Single and paired changes in a minibinder against a bacterial ferredoxin subunit

The target is the ferredoxin subunit of bacterial 3-phenylpropionate/trans-cinnamate dioxygenase.

Target sequence: MSNWTEVCALDDIDDEDVMRFDHNNHTYAVYRYNDKVYATDGLCTHEHVHLSDGLVMEHVIECPKHNGRFDIRDGRALGAPVCINLKTYPAKVEGGQVLVQLG

Starting binder, a 91-residue minibinder: SLEELFEEIERLSREVDEVDDEDEERFNRLFERFMEYVALFLAALGRPEAAERIAAAAARAGRARLKRLAEKIVRFVRYLMREHEEEARRR

Folding the sequences together gives this model.
């Protein structure tokens, strides 16, 4: 059985941007860049602020509180002040819908 | 002041959004001024490297993406202004 969860239409996420997605008492961040989508935990690992309030520039999400930066493709912390990687989740576009595999 | 820079950033963002799609020269002037204030705001917060990253992103974007980028920058700057005000109150 597939455990893919429908998030939104692709058109609901602007290109090179991020959207907050809350599911089962957990917050996620879903990103779009060049017709691909990505998903991570929604809280920055440093200060637990919402990454959806940050700034996406290409494949980098910059956290708003201390400018921590992560690669949205694999969750890697890209330098101080952040040192703990984000958890990532498989994401895809199917039939114009953004789907993520959360469980 | 930081508040004056923020207010000007918000004003310029609205002007950028309202510019006629065909008026490229007016858009470019307003957007350049918007970016100038954003850089001043971020430098005042001790974040000049963020300003450099944002300028690089703007250099890659076309007109439609620049309007979207301006909206994203305002959201980002508003968050920073709010955090600055909260830190001042905790003292």
């Amino acid at each position: 059985m597939s455990n893919w969860t429908e998030v939104c239409a692709l058109d609901d996420i602007d290109d090179e941007d991020v959207m907050r997605f809350d599911h089962n008492n957990h917050t996620y961040a879903v990103y779009r860049y060049n017709d691909k989508v990505y998903a991570t935990d929604g809280l920055c690992t440093h200060e637990h602020v919402h990454l959806s309030d940050g700034l996406v520039m290409e494949h980098v999400i910059e956290c708003p509180k201390h400018n921590g930066r992560f690669d949205i493709r694999d969750g890697r912390a890209l330098g101080a002040p952040v040192c703990i990687n984000l958890k990532t989740y498989p994401a895809k576009v199917e039939g114009g819908q953004v789907l993520v595999q959360l469980g | 002041s930081l508040e004056e820079l923020f207010e000007e950033i918000e004003r310029l963002s609205r002007e950028v959004d309202e510019v006629d799609d065909e008026d490229e020269e007016r858009f470019n002037r307003l957007f350049e001024r918007f970016m100038e204030y954003v850089a001043l705001f971020l430098a005042a917060l001790g974040r000049p490297e963020a300003a450099e990253r944002i300028a690089a992103a703007a250099a890659r974007a076309g007109r439609a993406r620049l309007k979207r980028l301006a909206e994203k920058i305002v959201r980002f700057v508003r968050y920073l202004m709010r955090e600055h005000e909260e830190e001042a109150r905790r003292r």

All structures and effects described here come from computation, and none is an experimental measurement.

Round 1 changes Arg60→Lys in the binder's third helix, and predicted affinity is flat against the baseline, the starting design. Arg60 packs against the target's Glu58 and forms a salt bridge with it. Lysine keeps the bridge without the packing, while the binder's Arg65 loses its bridge to the target's Asp15. Either positive side chain seems to serve, and the baseline stays.

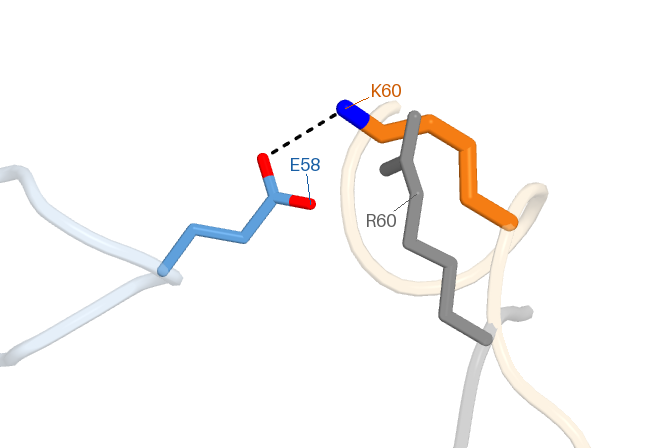
Arg60→Lys beside the target's Glu58, with the old side chain in gray, the new one in orange and target residues in blue. Only one of the repeated predictions is pictured each time, with dashes for its possible hydrogen bonds; only those that persist from model to model count as bonds in the text.

In round 2, the variant with Arg53→Tyr in helix 3 and Arg65→Val in helix 4 is predicted to bind far worse. In the baseline, Arg53 lies against the target's Met57 and Arg69 and pairs with its Glu62, while Arg65 pairs with its Asp15. Both positive charges go, and the variant cannot be placed reliably on the target, so their effects cannot be separated. The pair is dropped.

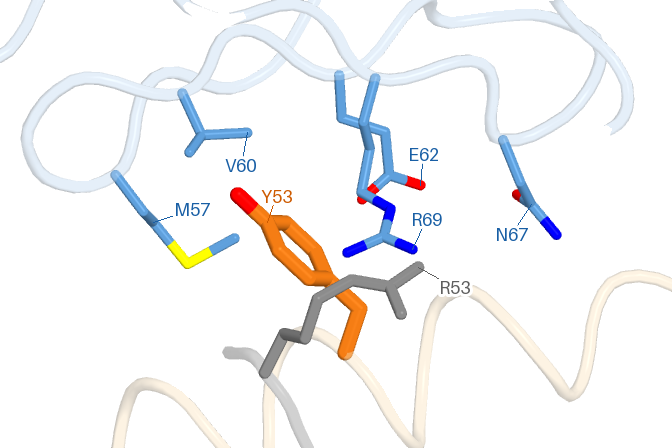
Arg53→Tyr with the target's Met57, Glu62, Asn67 and Arg69.

Round 3 combines Arg60→Tyr with Phe76→Arg in helix 4, and the prediction is much worse binding. Phe76 rests on the target's Gly54, Leu55 and Pro64, whereas arginine only grazes Leu55. Tyr60 gives up the bridge to the target's Glu58, and the Arg65 bridge also goes. A charge probably suits that nonpolar patch poorly, though either change could be responsible. Neither is kept.

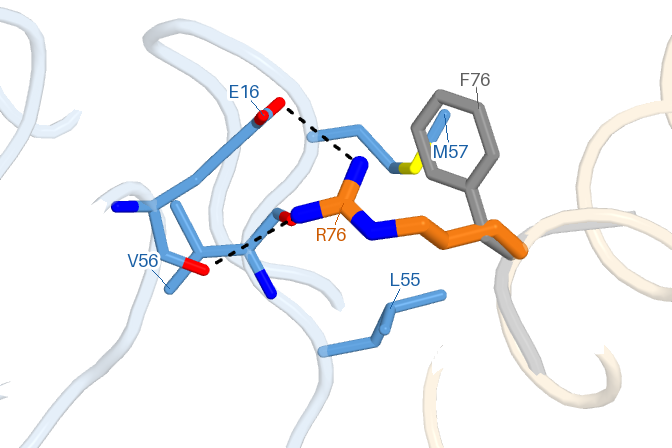
Phe76→Arg, with the old binder laid onto the new pose, near the target's Glu16, Leu55, Val56 and Met57.

In round 4's Arg47→Val variant, the modelled hold on the target is about as strong as the baseline's. This loop arginine hydrogen-bonds to the target's Asn67 and to the backbone of its Pro64 and Lys65. Valine keeps only the packing on Asn67, and the binder's Lys72 trades contact with the target's Leu55 for a backbone hydrogen bond at Asp15. The arginine's bonds appear dispensable, but the baseline stays.

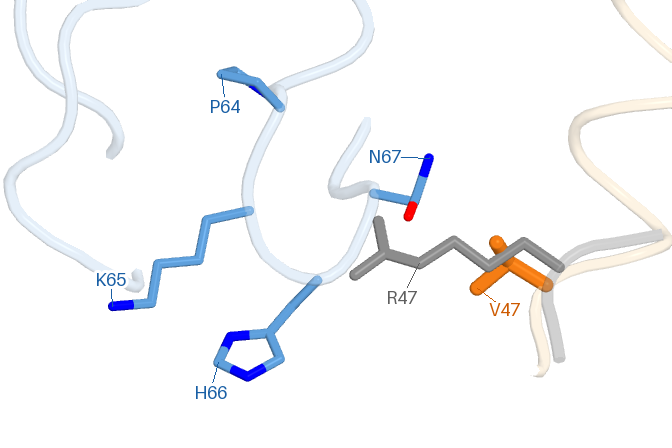
Arg47→Val beside the target's Pro64, Lys65, His66 and Asn67.

With Arg65→Gly and Arg68→Thr in round 5, predicted binding comes out about equal to the baseline. These helix 4 arginines pair with the target's Asp15 and Asp14 respectively, and neither replacement holds a contact. The binder's Glu71 also ends up near the like-charged Asp14. The bridges may be worth little because water competes for them. The changes are set aside.

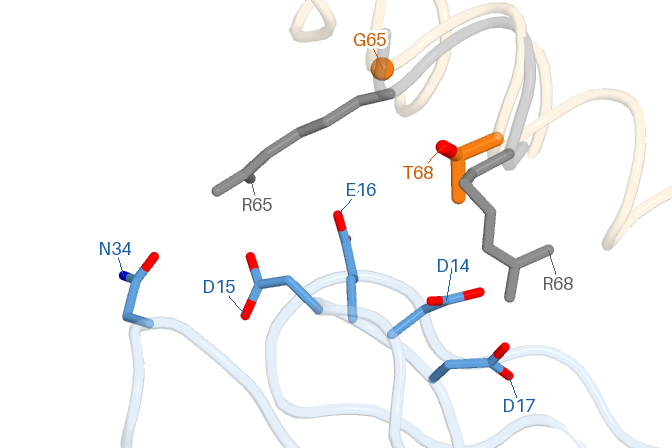
Arg65→Gly and Arg68→Thr near the target's Asp14, Asp15, Glu16 and Asp17.

Per the model, round 6's Arg53→Ile probably lowers affinity sharply. Isoleucine cannot replace the salt bridge to the target's Glu62, and no dependable binding arrangement emerges. Arg53 therefore seems useful despite sitting near the target's positive Arg69, and a purely hydrophobic side chain looks ill suited between these charges. The change is dropped.

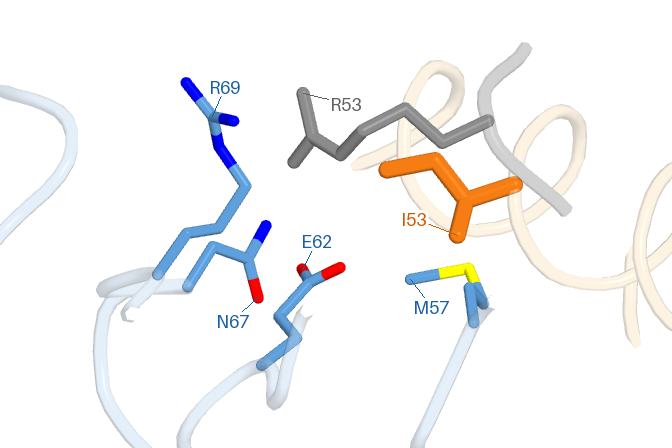
Arg53→Ile among the target's Met57, Glu62, Asn67 and Arg69.

Round 7 tests Phe76→Met, and computed affinity is level with the baseline. Methionine still packs on the target's Leu55 but lacks the ring's contacts with Gly54 and Pro64. A flexible nonpolar side chain apparently covers enough of this patch. Phe76 stays.

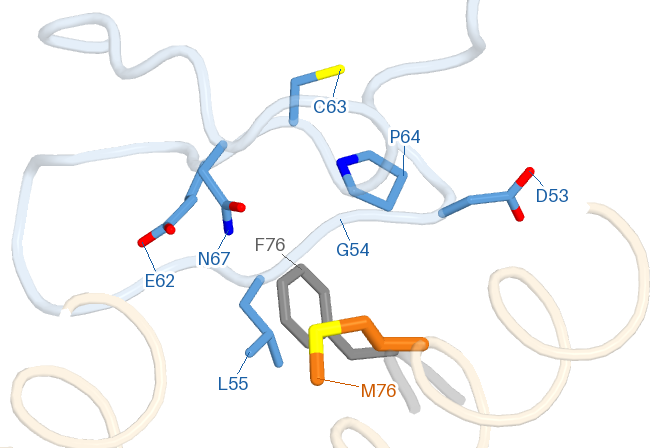
Phe76→Met beside the target's Gly54, Leu55 and Pro64.

For round 8's Ile54→Thr variant, the interface is predicted to be far weaker. From helix 3, Ile54 packs against the target's Leu55 and Met57, and with threonine the binder finds no reliable placement. The smaller, more polar side chain probably undoes a central hydrophobic contact. The change is dropped.

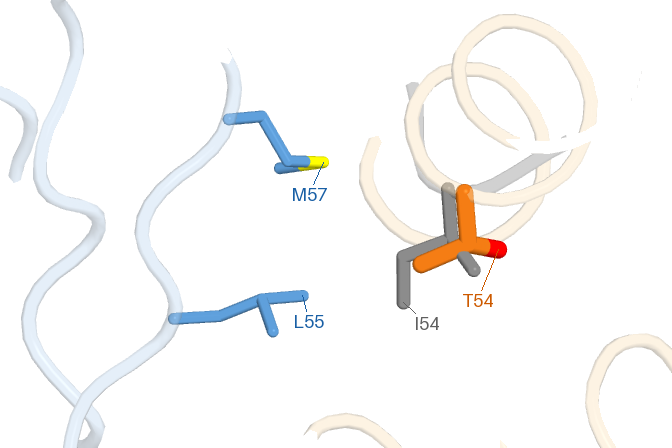
Ile54→Thr facing the target's Leu55 and Met57.

Round 9 pairs Ile54→Thr with Arg60→Val, and much worse binding is again the prediction. Thr54 only brushes the target's Leu55, and Val60 loses hold of its Glu58. The binder's Arg47 also stops packing on the target's Asn67, and the Arg65 bridge goes. Thr54 alone gives a large drop in round 8, so the cost of Val60 is unknown. Neither is kept.

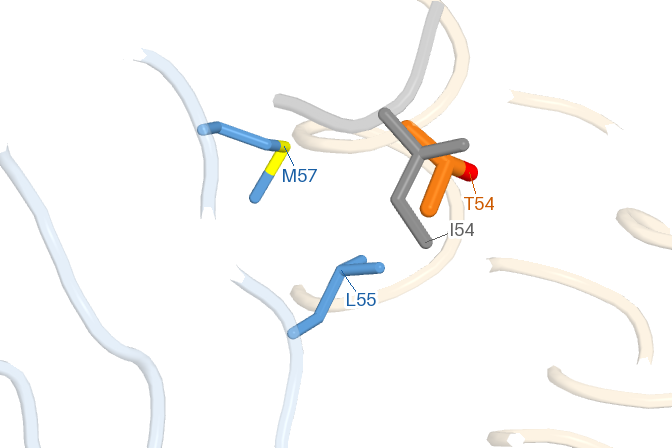
Ile54→Thr, in the paired variant, with the target's Leu55 and Met57.

In round 10, with Ala50→Val in helix 3 and Arg68→Val, the computed attachment is about as strong as the baseline's. Val50 packs on the target's Glu62, which alanine scarcely reaches. Val68 gives up the bridge to the target's Asp14, and the binder's Arg47 loses its packing on Asn67. The effects may cancel or may all be small. The baseline stays.

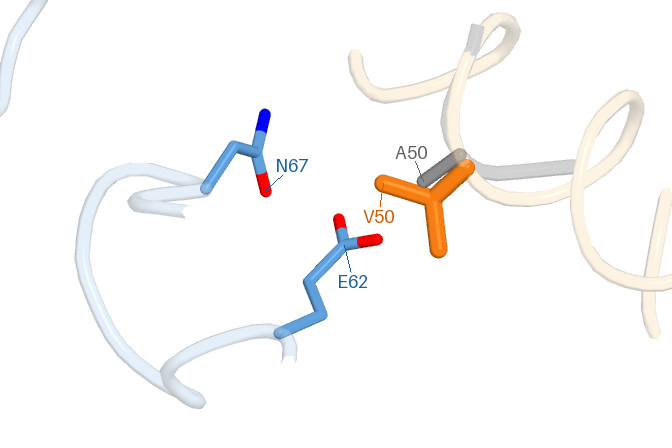
Ala50→Val next to the target's Glu62 and Asn67.

With Ala61→Tyr in round 11, predicted binding comes out far stronger than the baseline. Alanine, in the loop between helices 3 and 4, has no lasting contact. Tyrosine packs against the target's Glu16 and hydrogen-bonds to it, while the binder's Arg65 switches from the target's Asp15 to a hydrogen bond with Tyr33. The ring probably fills unused space, with its hydroxyl suiting the acidic partner. This variant becomes the baseline.

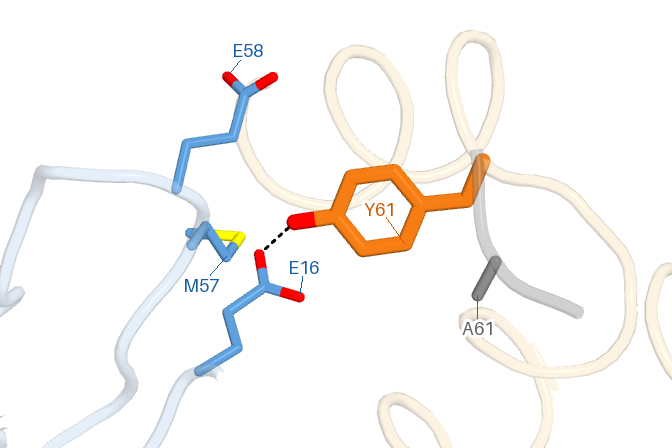
Ala61→Tyr with the target's Glu16, Met57 and Glu58.

Per the model, round 12's Ala50→Val and Arg53→Asn together probably raise affinity. Val50 again packs on the target's Glu62. Asn53 replaces the salt bridge to Glu62 with a hydrogen bond and still lies against the target's Arg69, now without a repelling charge. That polar link may be what isoleucine lacks. The binder's Tyr61 also gains packing and a backbone hydrogen bond at the target's Glu58. Neither change is tested alone, so the gain belongs to the pair, and both enter the baseline.

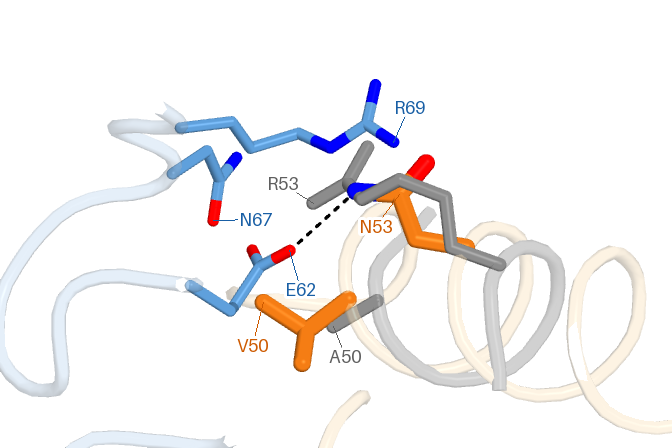
Arg53→Asn and Ala50→Val with the target's Glu62, Asn67 and Arg69.

Round 13 brings Arg47→Met and, in helix 4, Lys72→Arg, and predicted affinity is flat. Met47 loses the hydrogen bond to the backbone of the target's Pro64 and the packing on Lys65. Arg72 preserves lysine's bridge to the target's Glu16 and its backbone hydrogen bonds to Glu16 and Val56, adding packing on Glu16 and Asp17. New contacts also appear at the target's Asn67 and Tyr33, without a net benefit. The baseline stays.

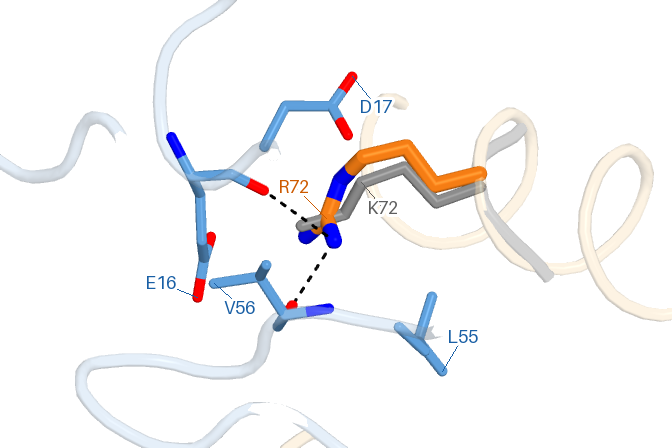
Lys72→Arg with the target's Glu16, Asp17, Leu55 and Val56.

For round 14's Arg75→Asn variant, the interface is predicted to be weaker. Arg75 reaches from helix 4 to form a salt bridge with the target's Asp17, and the shorter, neutral asparagine makes no stable contact. This bridge appears to matter more than those removed in round 5. The change is dropped.

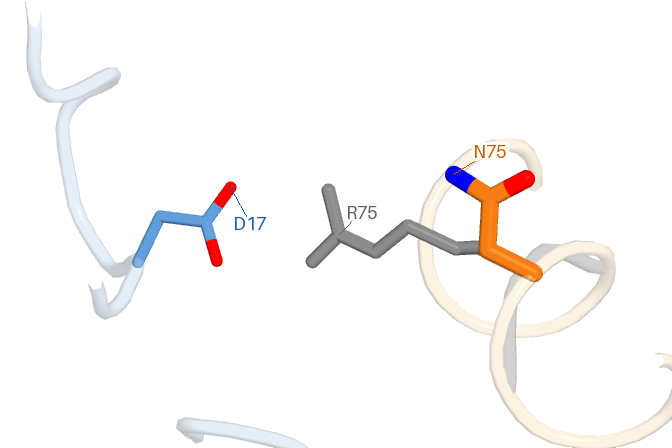
Arg75→Asn opposite the target's Asp17.

Round 15 combines Tyr61→Arg with Phe76→Glu, and the outlook is much worse predicted binding. Arg61 bridges to the target's Glu16 and bonds to nearby backbone, but loses tyrosine's contacts with Glu58. Glu76 leaves the target's Gly54 and Leu55 and sits near its negative Glu62. The binder shifts, gaining some contacts while its Ile54 comes off the target's Met57 and its Val50 off Glu62. Charge repulsion and lost packing are plausible causes, though neither change is isolated. Both are dropped.

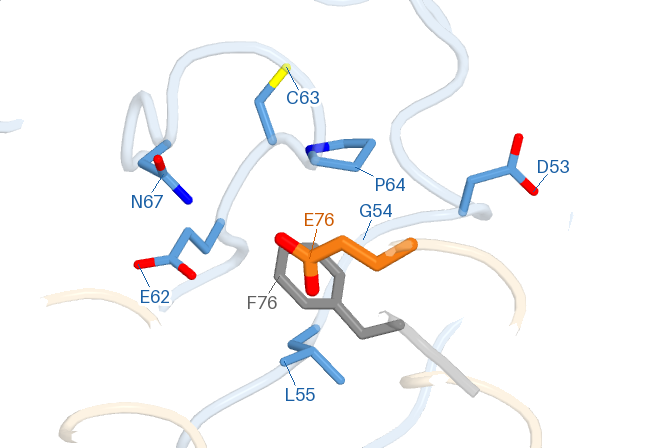
Phe76→Glu with the target's Gly54, Leu55, Glu62 and Pro64.

In round 16, Arg47→Met alone leaves the modelled grip on the target about where it is in the baseline. Methionine only skims the target's Pro64, in place of arginine's backbone hydrogen bond there and its packing on Lys65. As with valine, these loop contacts seem to contribute little. Arg47 stays.

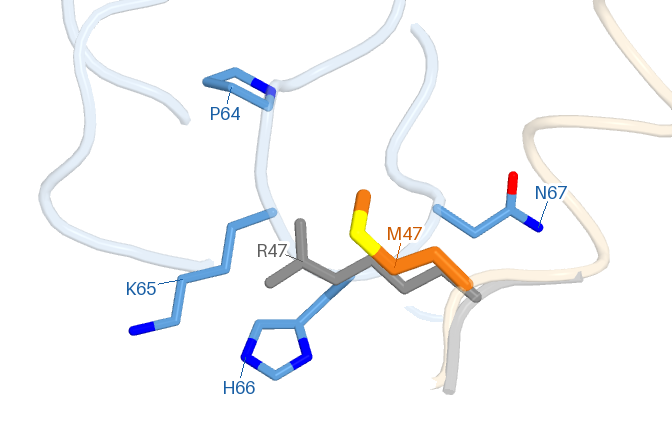
Arg47→Met beside the target's Pro64, Lys65, His66 and Asn67.

With Glu18→Ala and Lys72→Arg in round 17, predicted binding comes out about equal to the baseline. Position 18, in helix 1, has no steady contact with the target as either residue. Arg72 again keeps lysine's bonds and adds packing on the target's Glu16 and Asp17, while the binder's Arg65 settles against Tyr33. The extra contact brings no evident gain, and neither change is kept.

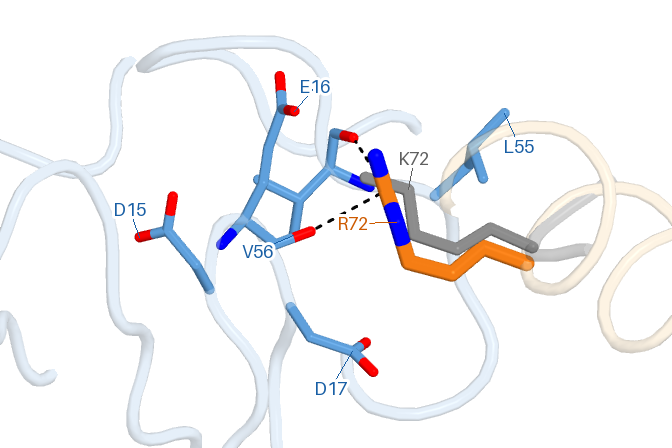
Lys72→Arg, in the variant with Glu18→Ala, near the target's Glu16, Asp17 and Val56.

Per the model, round 18's Ala57→Val and Lys72→Arg probably leave affinity unchanged. In helix 3, valine packs on the target's Met57 as alanine does. Arg72 repeats its earlier contacts, and the binder's Ile73 now touches the target's Leu55. Slightly more bulk seems tolerated but unrewarded, so the baseline stays.

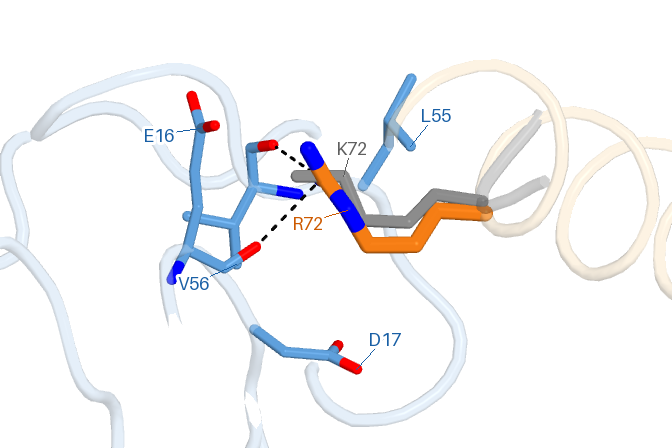
Lys72→Arg, in the variant with Ala57→Val, near the target's Glu16, Asp17, Leu55 and Val56.

The best design overall is the round 12 variant, carrying Ala50→Val, Arg53→Asn and Ala61→Tyr. It has a confidently modelled interface and is predicted to bind far better than the start.

Final sequence: SLEELFEEIERLSREVDEVDDEDEERFNRLFERFMEYVALFLAALGRPEVAENIAAAAARYGRARLKRLAEKIVRFVRYLMREHEEEARRR

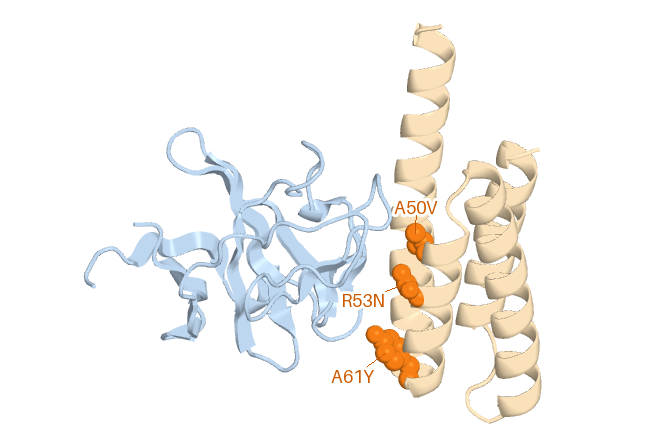
The final complex, with the target in pale blue, the binder in pale orange and the side chains that differ from the start as orange spheres.

For this target, the predictions favor a hydrophobic center with polar contacts around it. The target's Leu55 and Met57 are best met by isoleucine at binder position 54, alongside alanine or valine at 57 and phenylalanine or methionine at 76. Tyrosine at 61, reaching the target's Glu16 and Glu58, gives the largest predicted gain. Near the target's Glu62, the favored combination is valine at 50 with a small hydrogen-bonding asparagine at 53.

The predictions also favor keeping Arg75 opposite the target's Asp17, while lysine and arginine serve about equally at binder positions 60 and 72. Position 47 tolerates nonpolar replacements, as do 65 and 68 in part: glycine and threonine there cost nothing evident in the starting design, nor does valine at 68 when paired with Val50. The changes to avoid are threonine at 54, isoleucine at 53 and removal of the Asp17 bridge. Tyrosine at 53 and a charge of either sign at 76 also look unfavorable, though these appear only alongside other changes.